# Notebook: a nanobody on the helix face of a nucleotidyl transferase domain

This site sets a mixed chemical problem. A helix presents a greasy patch broken by a tyrosine and by glycines that leave backbone exposed; acidic side chains sit at its rim, and a serine-bearing strand runs alongside. A binder has to cover the oily part without leaving the polar groups around it unanswered.

The target is Polymerase nucleotidyl transferase domain-containing protein, or one domain of it. The binder is a nanobody, numbered sequentially along the chain shown rather than by an antibody scheme.

Target sequence: MRDIGREDLLKELAALQPILERDGVFHMQLFGSRARGDNRADSDVDVLIDVDPDRKFSLFDMAGVYGHIEDRLGLESSVVVRRYTPDDFIDRILLDAIPVF

Starting nanobody: QVQLQESGGGLVQAGGSLRLSCAASRSIRSIIIVNWYRQPPGMQRELVATIVGGSFTKYADSVKGRFTISRDRARNTVYLQMNSLKPEDTGVYYCNAIEVFYPSGSYDSYWGQGTQVTVSS

Here is the predicted structure of the unmutated complex.
């Protein structure tokens, strides 16, 4: 997966939707260098997620987001949860974010 | 099997700082959750801090604002930076790593031997 291009990355991330929705993740966006297209081959996969506020989102659910992404792609990831993150940081993320699901 | 080696404990005056390290014996990409626990003298072991993945952190209320957990995944090491130490922070500090296997969600848990932290007034 080290040489994955942006379009293939988006497809691989989208394939995780059924698994992640079971854990309460209902939106995902790709951001950072891989969304901009200026990444290195070993750059992290940066994702912004929205989680269902009406169900528990445990530490194991959070670990699941990292785990499923990294297992499928063979790359490290950074996961930002929208509702746990200050609005000014979210505004910066959204400048280059690309919807996945 | 993963072995964990804690270091950085010692004797320190109240108000001082220590940085604990927890080094893993091998590359541990699948270790997604790392915890620091502490056991004060004569008390039960208590959770102090958690890091999930590379960046998601949680803290016990008693240490918020004073302690910082961080992780260097390239070096397979987790740190606990402890500032503004108090005598009540005295105890044996343990590193706990949880390796989670996906997609199944099965896991293994590993513990270090502990490192003593003593904060004198």
């Amino acid at each position: 997966m080290r040489d994955i291009g942006r379009e293939d990355l988006l497809k691989e991330l989208a394939a995780l939707q059924p698994i992640l929705e079971r854990d309460g993740v209902f939106h995902m966006q790709l951001f950072g260098s891989r969304a901009r297209g200026d990444n290195r081959a070993d750059s992290d996969v940066d994702v912004l997620i929205d989680v269902d506020p009406d169900r528990k989102f445990s530490l194991f659910d959070m670990a699941g987001v990292y785990g499923h992404i990294e297992d499928r792609l063979g790359l490290e990831s950074s996961v930002v949860v929208r509702r746990y993150t200050p609005d000014d940081f979210i505004d910066r993320i959204l400048l280059d974010a690309i919807p996945v699901f | 099997q993963v072995q964990l080696q804690e270091s950085g404990g010692g004797l320190v005056q109240a108000g001082g700082s220590l940085r604990l390290s927890c080094a893993a014996s091998r590359s541990i990409r699948s270790i997604i959750i790392v915890n620091w626990y502490r056991q004060p003298p004569g008390m039960q072991r208590e959770l102090v801090a958690t890091i999930v993945g590379g960046s998601f952190t949680k803290y016990a209320d008693s240490v918020k604002g004073r302690f910082t957990i961080s992780r260097d995944r390239a070096r397979n090491t987790v740190y606990l930076q402890m500032n503004s130490l108090k005598p009540e922070d005295t105890g044996v500090y343990y590193c706990n790593a949880i390796e989670v296997f996906y997609p199944s969600g099965s896991y293994d848990s590993y513990w270090g031997q502990g490192t003593q932290v003593t904060v004198s007034s």

Every structure and every outcome below is computed; none has been measured in a laboratory.

In the starting model, binder residues I33, V52 and F56 cover target residues L59, F60, M62, A63 and Y66, with F56 also reaching Y84. Binder Y102 lies along the target's G64 to H68 stretch, and binder R73 forms a salt bridge with target E70.

## The CDR2 glycines and Y102

Trial 1 combines R to G at position 29 (CDR1), G to N at position 53 (CDR2) and Y to D at position 107 (CDR3). In the starting design these residues only graze the target, at E70, Y66 and F60 respectively. Computed binding goes down by a large margin, so the starting design remains the running best. The model no longer places the binder reliably, leaving no new contacts to read. One plausible contributor is D107, which would bring a negative charge close to oily F60.

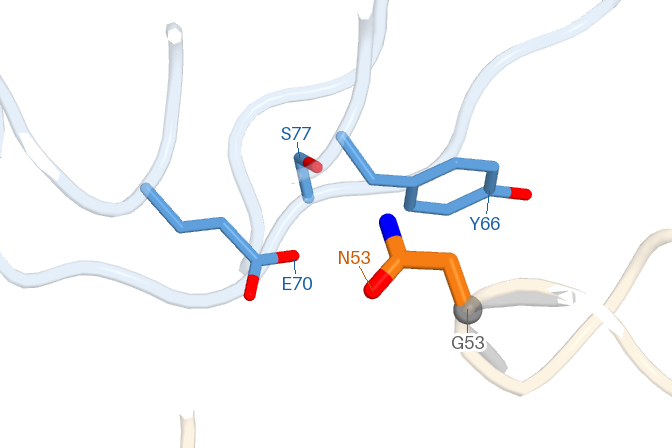
Close-up of G53N laid onto the earlier design's pose, with the old side chain gray, the new one orange and target residues Y66, E70 and S77 blue. The close-ups each come from a single predicted structure, whose polar contacts are dashed; some don't hold up in repeat predictions, and the text doesn't count them.

Trial 2 makes three replacements: G to W at position 54, I to V at position 98 and Y to G at position 102. G54 brushes target Y66, and I98 lies against F60. Y102 hydrogen-bonds to the backbone of A63 and G64 and rests on G64, G67, H68 and D71. The trio is predicted to be severely harmful, and the running best stands. No trustworthy pose emerges. Glycine has no side chain to replace the tyrosine's ring, which may be part of the loss.

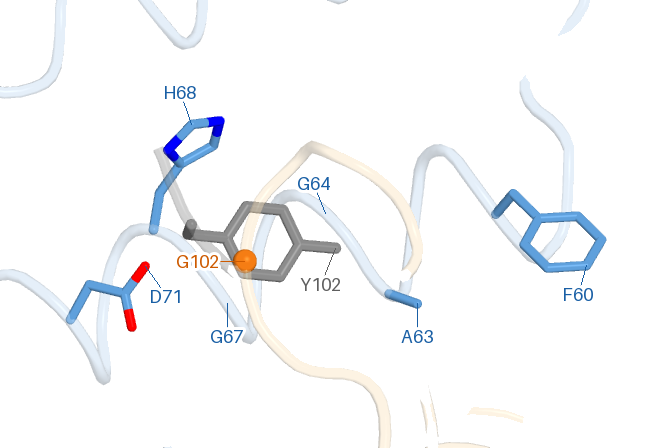
Close-up of Y102G, with target residues F60, A63, G64, G67, H68 and D71.

Trial 3 returns to two of these loops, with G to L at position 53 and Y to M at position 102. The old residues are those already described: a glycine skimming Y66 and a tyrosine spread over the G64 to H68 stretch. The pair scores far below the running best, which is kept. Again the binder has no dependable placement. Methionine is oily but has neither ring nor hydroxyl, so greasiness alone may not serve at position 102; L53 could equally be to blame.

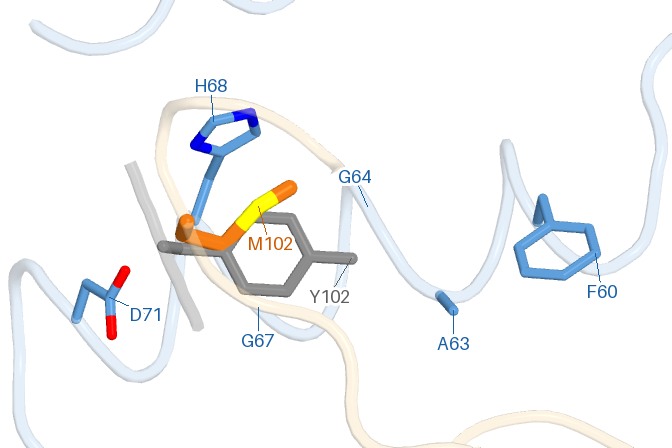
Close-up of Y102M, with target residues F60, A63, G64, G67, H68 and D71.

## CDR1 and the strand edge

Trial 4 brings I to L at position 28, I to A at position 31 and S to N at position 55. The two isoleucines have no lasting contact with the target, while S55 hydrogen-bonds to Y66. This set is expected to enhance affinity, and it becomes the running best. N55 keeps the Y66 bond, rests on S78 and hydrogen-bonds to the backbone of V79; A31 grazes A63, Y66 and G67. Elsewhere, R29 gains a salt bridge with D71, and S30 lies on Y66 while its backbone bonds to E70. I32 leaves A63, and Y102 gives up its bond to A63's backbone and its contact with G67. The added polar contacts at the strand may help, but three replacements share the gain.

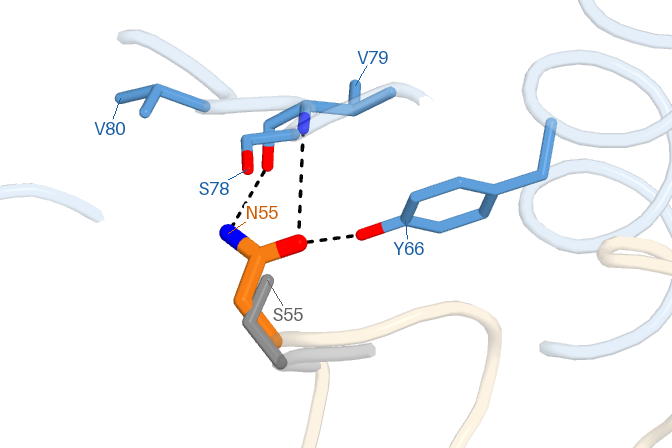
Close-up of S55N, with target residues Y66, S78, V79 and V80.

Trial 5 applies I to M at position 33, Y to S at position 102 and Y to Q at position 107. I33 covers L59, F60 and A63. Y102 hydrogen-bonds to the backbone of F60 and G64 and lies on A63, G64 and H68, while Y107 rests on F60. Computed binding falls steeply, and the running best is unchanged. M33 holds L59 and F60 but not A63; S102 and Q107 have no steady contact. R29 now pairs with E70, but S30's backbone bond to E70 and N55's bonds to Y66 and V79 disappear. Small, polar serine cannot replace the tyrosine's ring, a likely part of the loss.

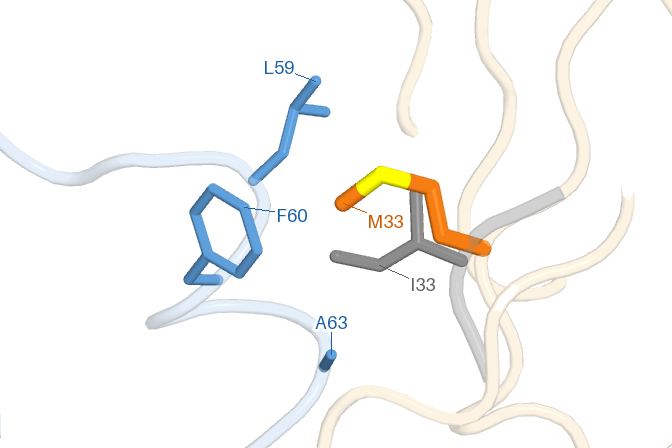
Close-up of I33M, with target residues L59, F60 and A63.

## The oily centre: I33 and V52

Trial 6 pairs I to Q at position 33 with V to L at position 52. I33 covers L59, F60 and A63, and V52 sits against M62, A63 and Y66. The combination is predicted to be strongly harmful, and the running best carries on. The model loses confidence in where the binder sits. Q33 would put a polar amide among oily side chains, a probable cost, though L52 is not cleared.

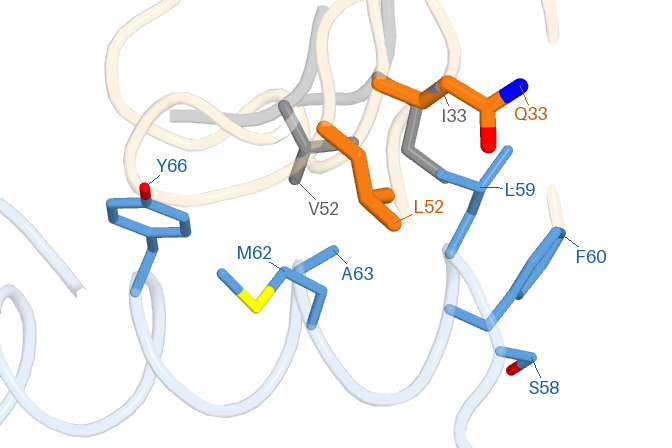
Close-up of I33Q and V52L laid onto the earlier design's pose, with target residues including L59, F60, M62, A63 and Y66.

Trial 7 takes V to W at position 52, F to L at position 56 and Y to S at position 102. V52 and Y102 hold the contacts just described, and F56 lies on L59, M62 and Y84. The variant scores far below the running best, which is retained. Its placement is too uncertain to yield contacts. Two aromatic rings are lost, at positions 56 and 102, and the one added at position 52 evidently does not compensate in this prediction.

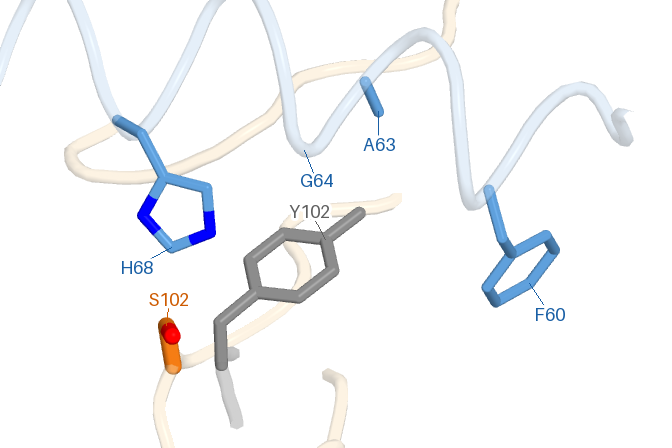
Close-up of Y102S laid onto the earlier design's pose, with target residues F60, A63, G64 and H68.

Trial 8 contains R to I at position 29, I to L at position 33 and V to I at position 52. R29 forms a salt bridge with D71; I33 and V52 cover the oily patch. Together the three are expected to reduce affinity greatly, so the running best stays. With no reliable pose, the contacts cannot explain why. Positions 33 and 52 both remain oily, so lost greasiness there is not the answer.

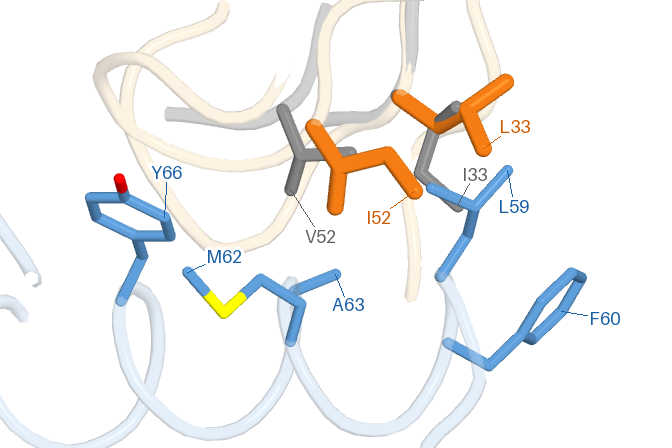
Close-up of I33L and V52I laid onto the earlier design's pose, with target residues L59, F60, M62, A63 and Y66.

## The acidic rim and the F60 patch

Trial 9 joins R to S at position 29 with V to I at position 100. R29 holds its salt bridge with D71, and V100 rests on F60. Computed binding goes up, and this variant becomes the running best. S29 merely skims E70, while I100 stays on F60, now joined by I98. The backbones of V52 and F56 each gain a hydrogen bond to Y66, although I33 leaves A63 and F56 leaves L59. Isoleucine's slightly larger oily side chain may suit F60, but the two replacements are not separated.

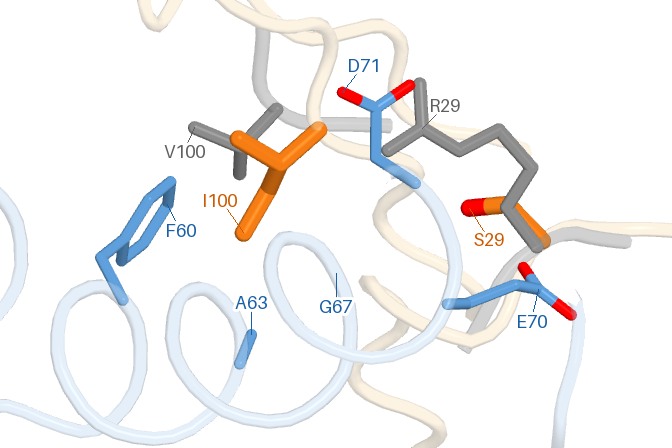
Close-up of R29S and V100I, with target residues F60, A63, G67, E70 and D71.

Trial 10 tries I to Y at position 32 and G to T at position 53. Both old residues touch the target only lightly, I32 at A63 and G53 at Y66. The pair is predicted to be very harmful, and the running best holds. Y32 still skims A63, and T53 now rests on Y66. S30 gains a hydrogen bond to D71 but loses its contact with Y66 and its bonds to E70; A31 settles on A63 and F56 on L59. The lost E70 bonds may matter, yet these contacts do not account for so large a drop.

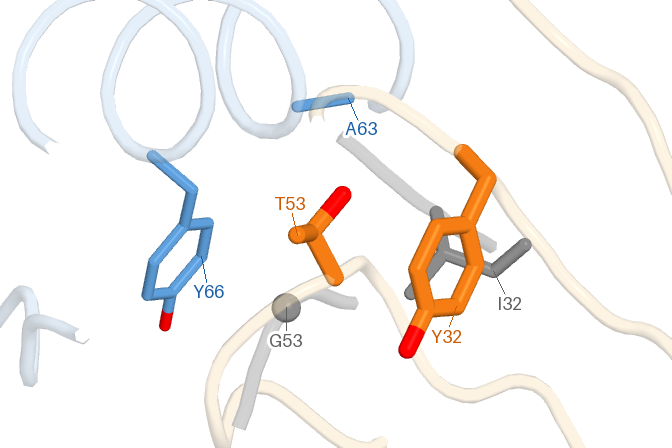
Close-up of I32Y and G53T, with target residues A63 and Y66.

## F56 and its neighbours

Trial 11 introduces S to T at position 29, I to T at position 32 and F to Y at position 56. S29 grazes E70 and I32 grazes A63; F56 lies on M62 and Y84, its backbone bonded to Y66. The set is predicted to be harmless but no improvement, so the running best is kept. T29 behaves like S29, and T32 has no steady contact. Y56 keeps F56's contacts and adds L59 and Y66, while V52 loses L59 and its backbone bond to Y66. Tyrosine preserves the aromatic ring, which probably explains why it is tolerated.

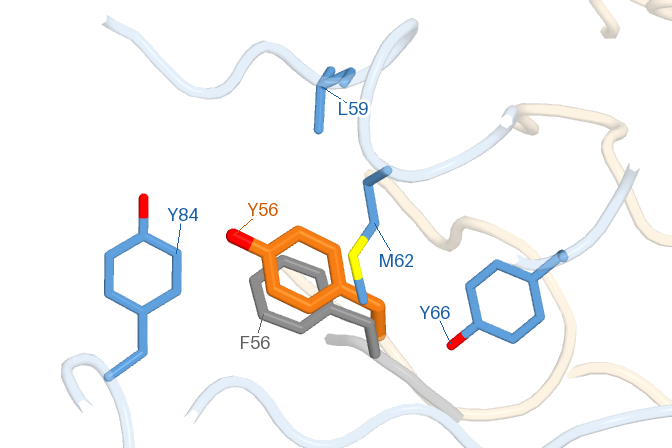
Close-up of F56Y, with target residues L59, M62, Y66 and Y84.

Trial 12 puts in S to R at position 30, I to P at position 33 and V to Q at position 52. S30 touches Y66 and E70 and hydrogen-bonds to E70 through both backbone and side chain. I33 covers L59 and F60; V52 covers L59, M62, A63 and Y66, with a backbone bond to Y66. Computed binding drops sharply, leaving the running best in place. The pose becomes unreliable. Q52 would set a polar group against mostly oily neighbours, one likely fault among three candidates.

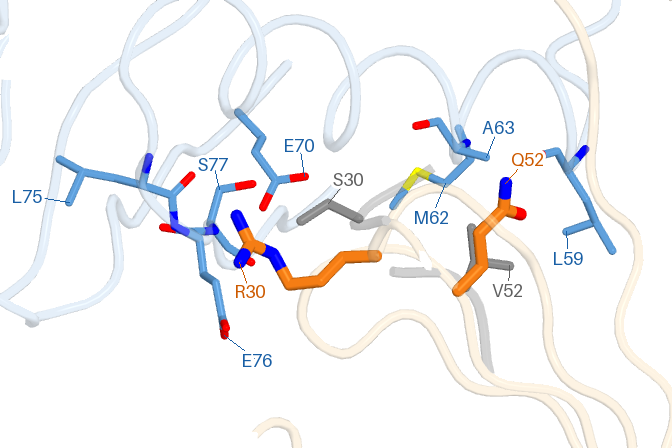
Close-up of S30R and V52Q laid onto the earlier design's pose, with target residues including L59, M62, A63, E70 and E76.

Trial 13 brings F to Y at position 56 together with Y to H at position 102 and Y to W at position 107. F56 is as before, Y102 bonds to G64's backbone and lies on G64 and H68, and Y107 rests on F60. This variant scores far below the running best, which remains. Y56 keeps M62 and gains L59 but loses Y84 and its backbone bond; H102 only skims D71, and W107 finds no steady contact. S30's contact with E70, V52's backbone bond and R73's salt bridge with E70 also go. Since Y56 is tolerated in trial 11, suspicion shifts towards H102 and W107, without separating them.

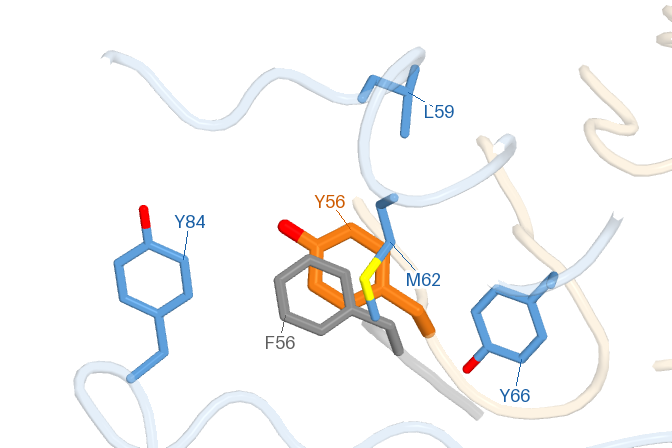
Close-up of F56Y, with target residues L59, M62, Y66 and Y84.

## Strand edge, helix and CDR2 loop

Trial 14 exchanges N to T at position 55 and Y to F at position 102. N55 bonds to Y66 and V79's backbone and rests on S78; Y102 bonds to G64's backbone and lies on G64 and H68. Predicted affinity is essentially level, and the running best stays. T55 reproduces all of N55's contacts. F102 loses the hydrogen bond but keeps G64 and H68, suggesting that the ring matters more than the hydroxyl.

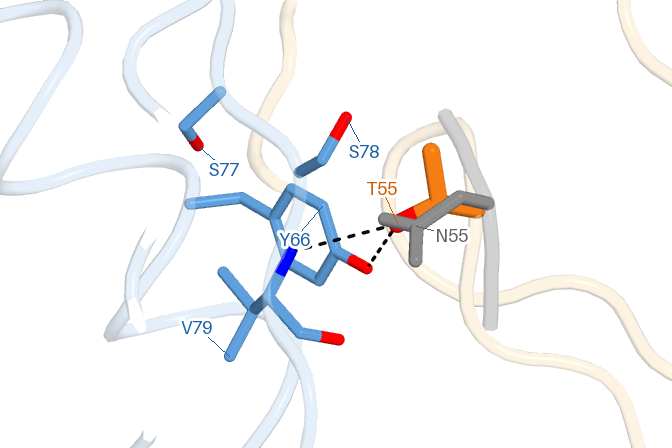
Close-up of N55T, with target residues Y66, S77, S78 and V79.

Trial 15 changes V to I at position 52, N to S at position 55 and I to L at position 98. V52 and N55 hold their established contacts, and I98 rests on F60. The trio is expected to reduce affinity, plainly but less drastically than many others, and is not carried forward. I52 keeps the side-chain contacts but loses the backbone bond to Y66. S55 matches N55's contacts, and L98 only grazes F60. Weaker cover of F60 may contribute, though the cause is shared.

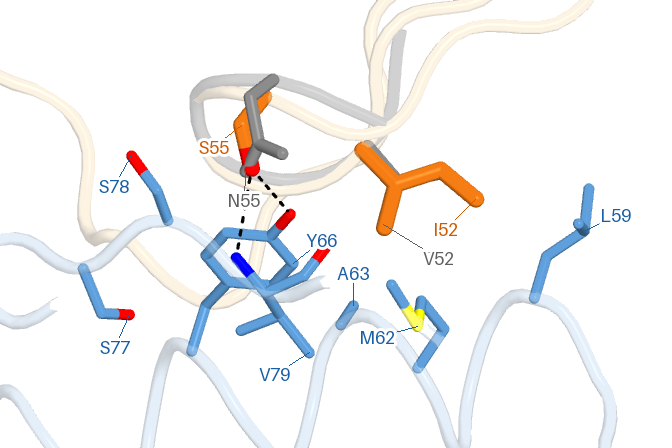
Close-up of V52I and N55S, with target residues L59, M62, A63, Y66, S77, S78 and V79.

Trial 16 sets I to V at position 33 beside G to Y at position 53. I33 covers L59 and F60, and G53 skims Y66. Computed binding goes down heavily, and the running best survives. No credible pose is available. Tyrosine adds bulk where glycine has no side chain, a possible obstacle, but V33 is also under suspicion.

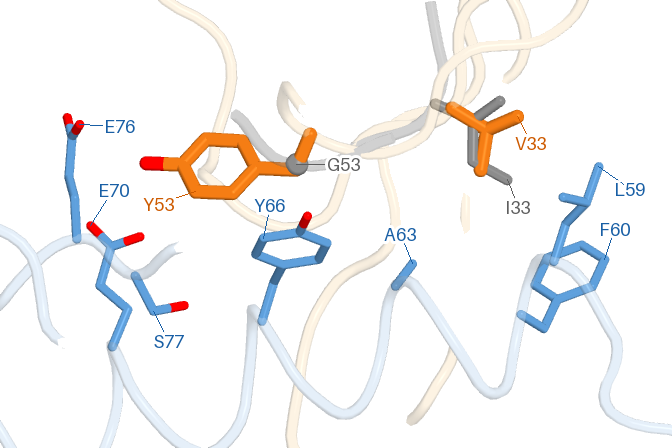
Close-up of I33V and G53Y, with target residues including L59, F60, A63, Y66 and E70.

Trial 17 couples G to I at position 53 with F to L at position 56. G53 skims Y66; F56 lies on M62 and Y84, with its backbone bonded to Y66. The pair is predicted to be badly harmful, so the running best is unchanged. The binder's position cannot be trusted. Leucine is oily but lacks phenylalanine's ring, a likely weakness that I53's added bulk may compound.

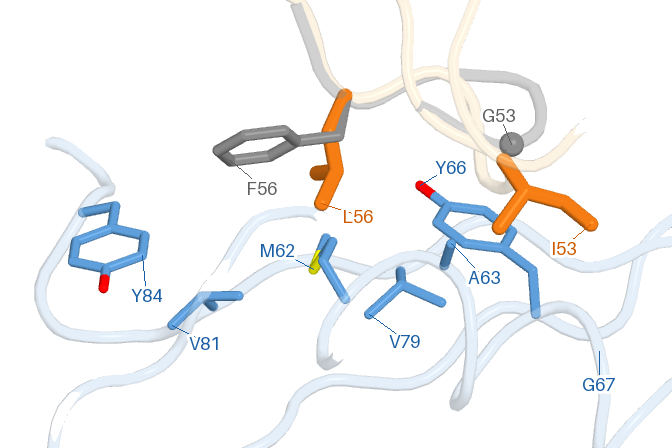
Close-up of G53I and F56L laid onto the earlier design's pose, with target residues including M62, A63, Y66 and Y84.

Trial 18 places V to T at position 34 and G to S at position 54. V34 has no steady contact with the target, and G54 only brushes Y66. The variant scores above the running best and replaces it. S54 hydrogen-bonds to the backbone of S77, while T34 still makes no steady contact. The new polar bond at the strand is the likeliest visible reason, though T34's share is untested.

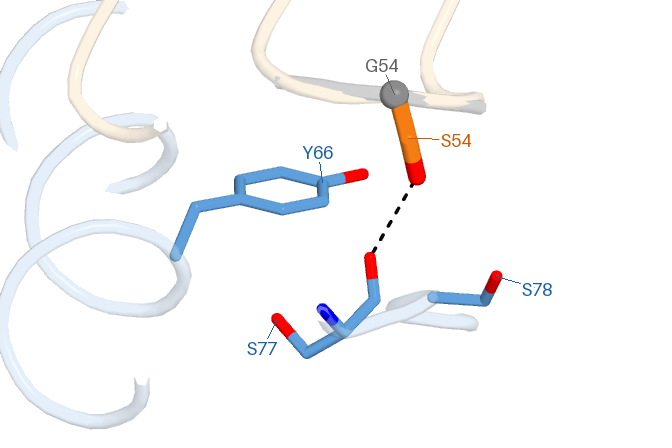
Close-up of G54S, with target residues Y66, S77 and S78.

## The complex as it now stands

The variant from trial 18 is the overall best, predicted to bind far better than the starting design. Relative to that start it carries L28, S29, A31, T34, S54, N55 and I100.

Final nanobody: QVQLQESGGGLVQAGGSLRLSCAASRSLSSAIITNWYRQPPGMQRELVATIVGSNFTKYADSVKGRFTISRDRARNTVYLQMNSLKPEDTGVYYCNAIEIFYPSGSYDSYWGQGTQVTVSS

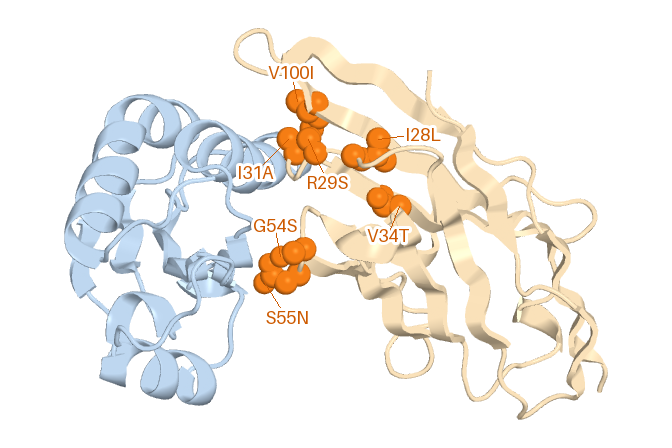
The whole final complex, target pale blue and binder pale orange, with side chains that differ from the start shown as orange spheres.

## What this target wants from a binder

The predictions favor an oily centre of precise shape. I33 belongs over L59 and F60: M, Q, L, P and V all accompany large predicted losses, though never alone. V52 suits L59, M62, A63 and Y66; L, W, I and Q all appear in losing sets. Position 56 favors an aromatic ring, with F or Y acceptable and L doubtful.

In CDR3, position 102 wants Y or F along G64 and H68; G, M, S and H all coincide with steep drops. I98, I100 and Y107 together cover F60. Polar or charged residues look risky there, but W107 also sits in a failing set, so oiliness alone is no guarantee.

At the strand, small polar side chains look best: S54 for the backbone of S77, and N55 or T55 for Y66, S78 and the backbone of V79. W54 is best avoided. G53 is best left alone, since every replacement tried there falls in a strongly losing combination.

At the acidic rim, S30 and R73 answer E70, and R73 also pairs with E76. Position 29 accepts S or T, so a positive charge there seems unnecessary. Most of these lessons come from replacements made together, and single changes would be needed to settle them.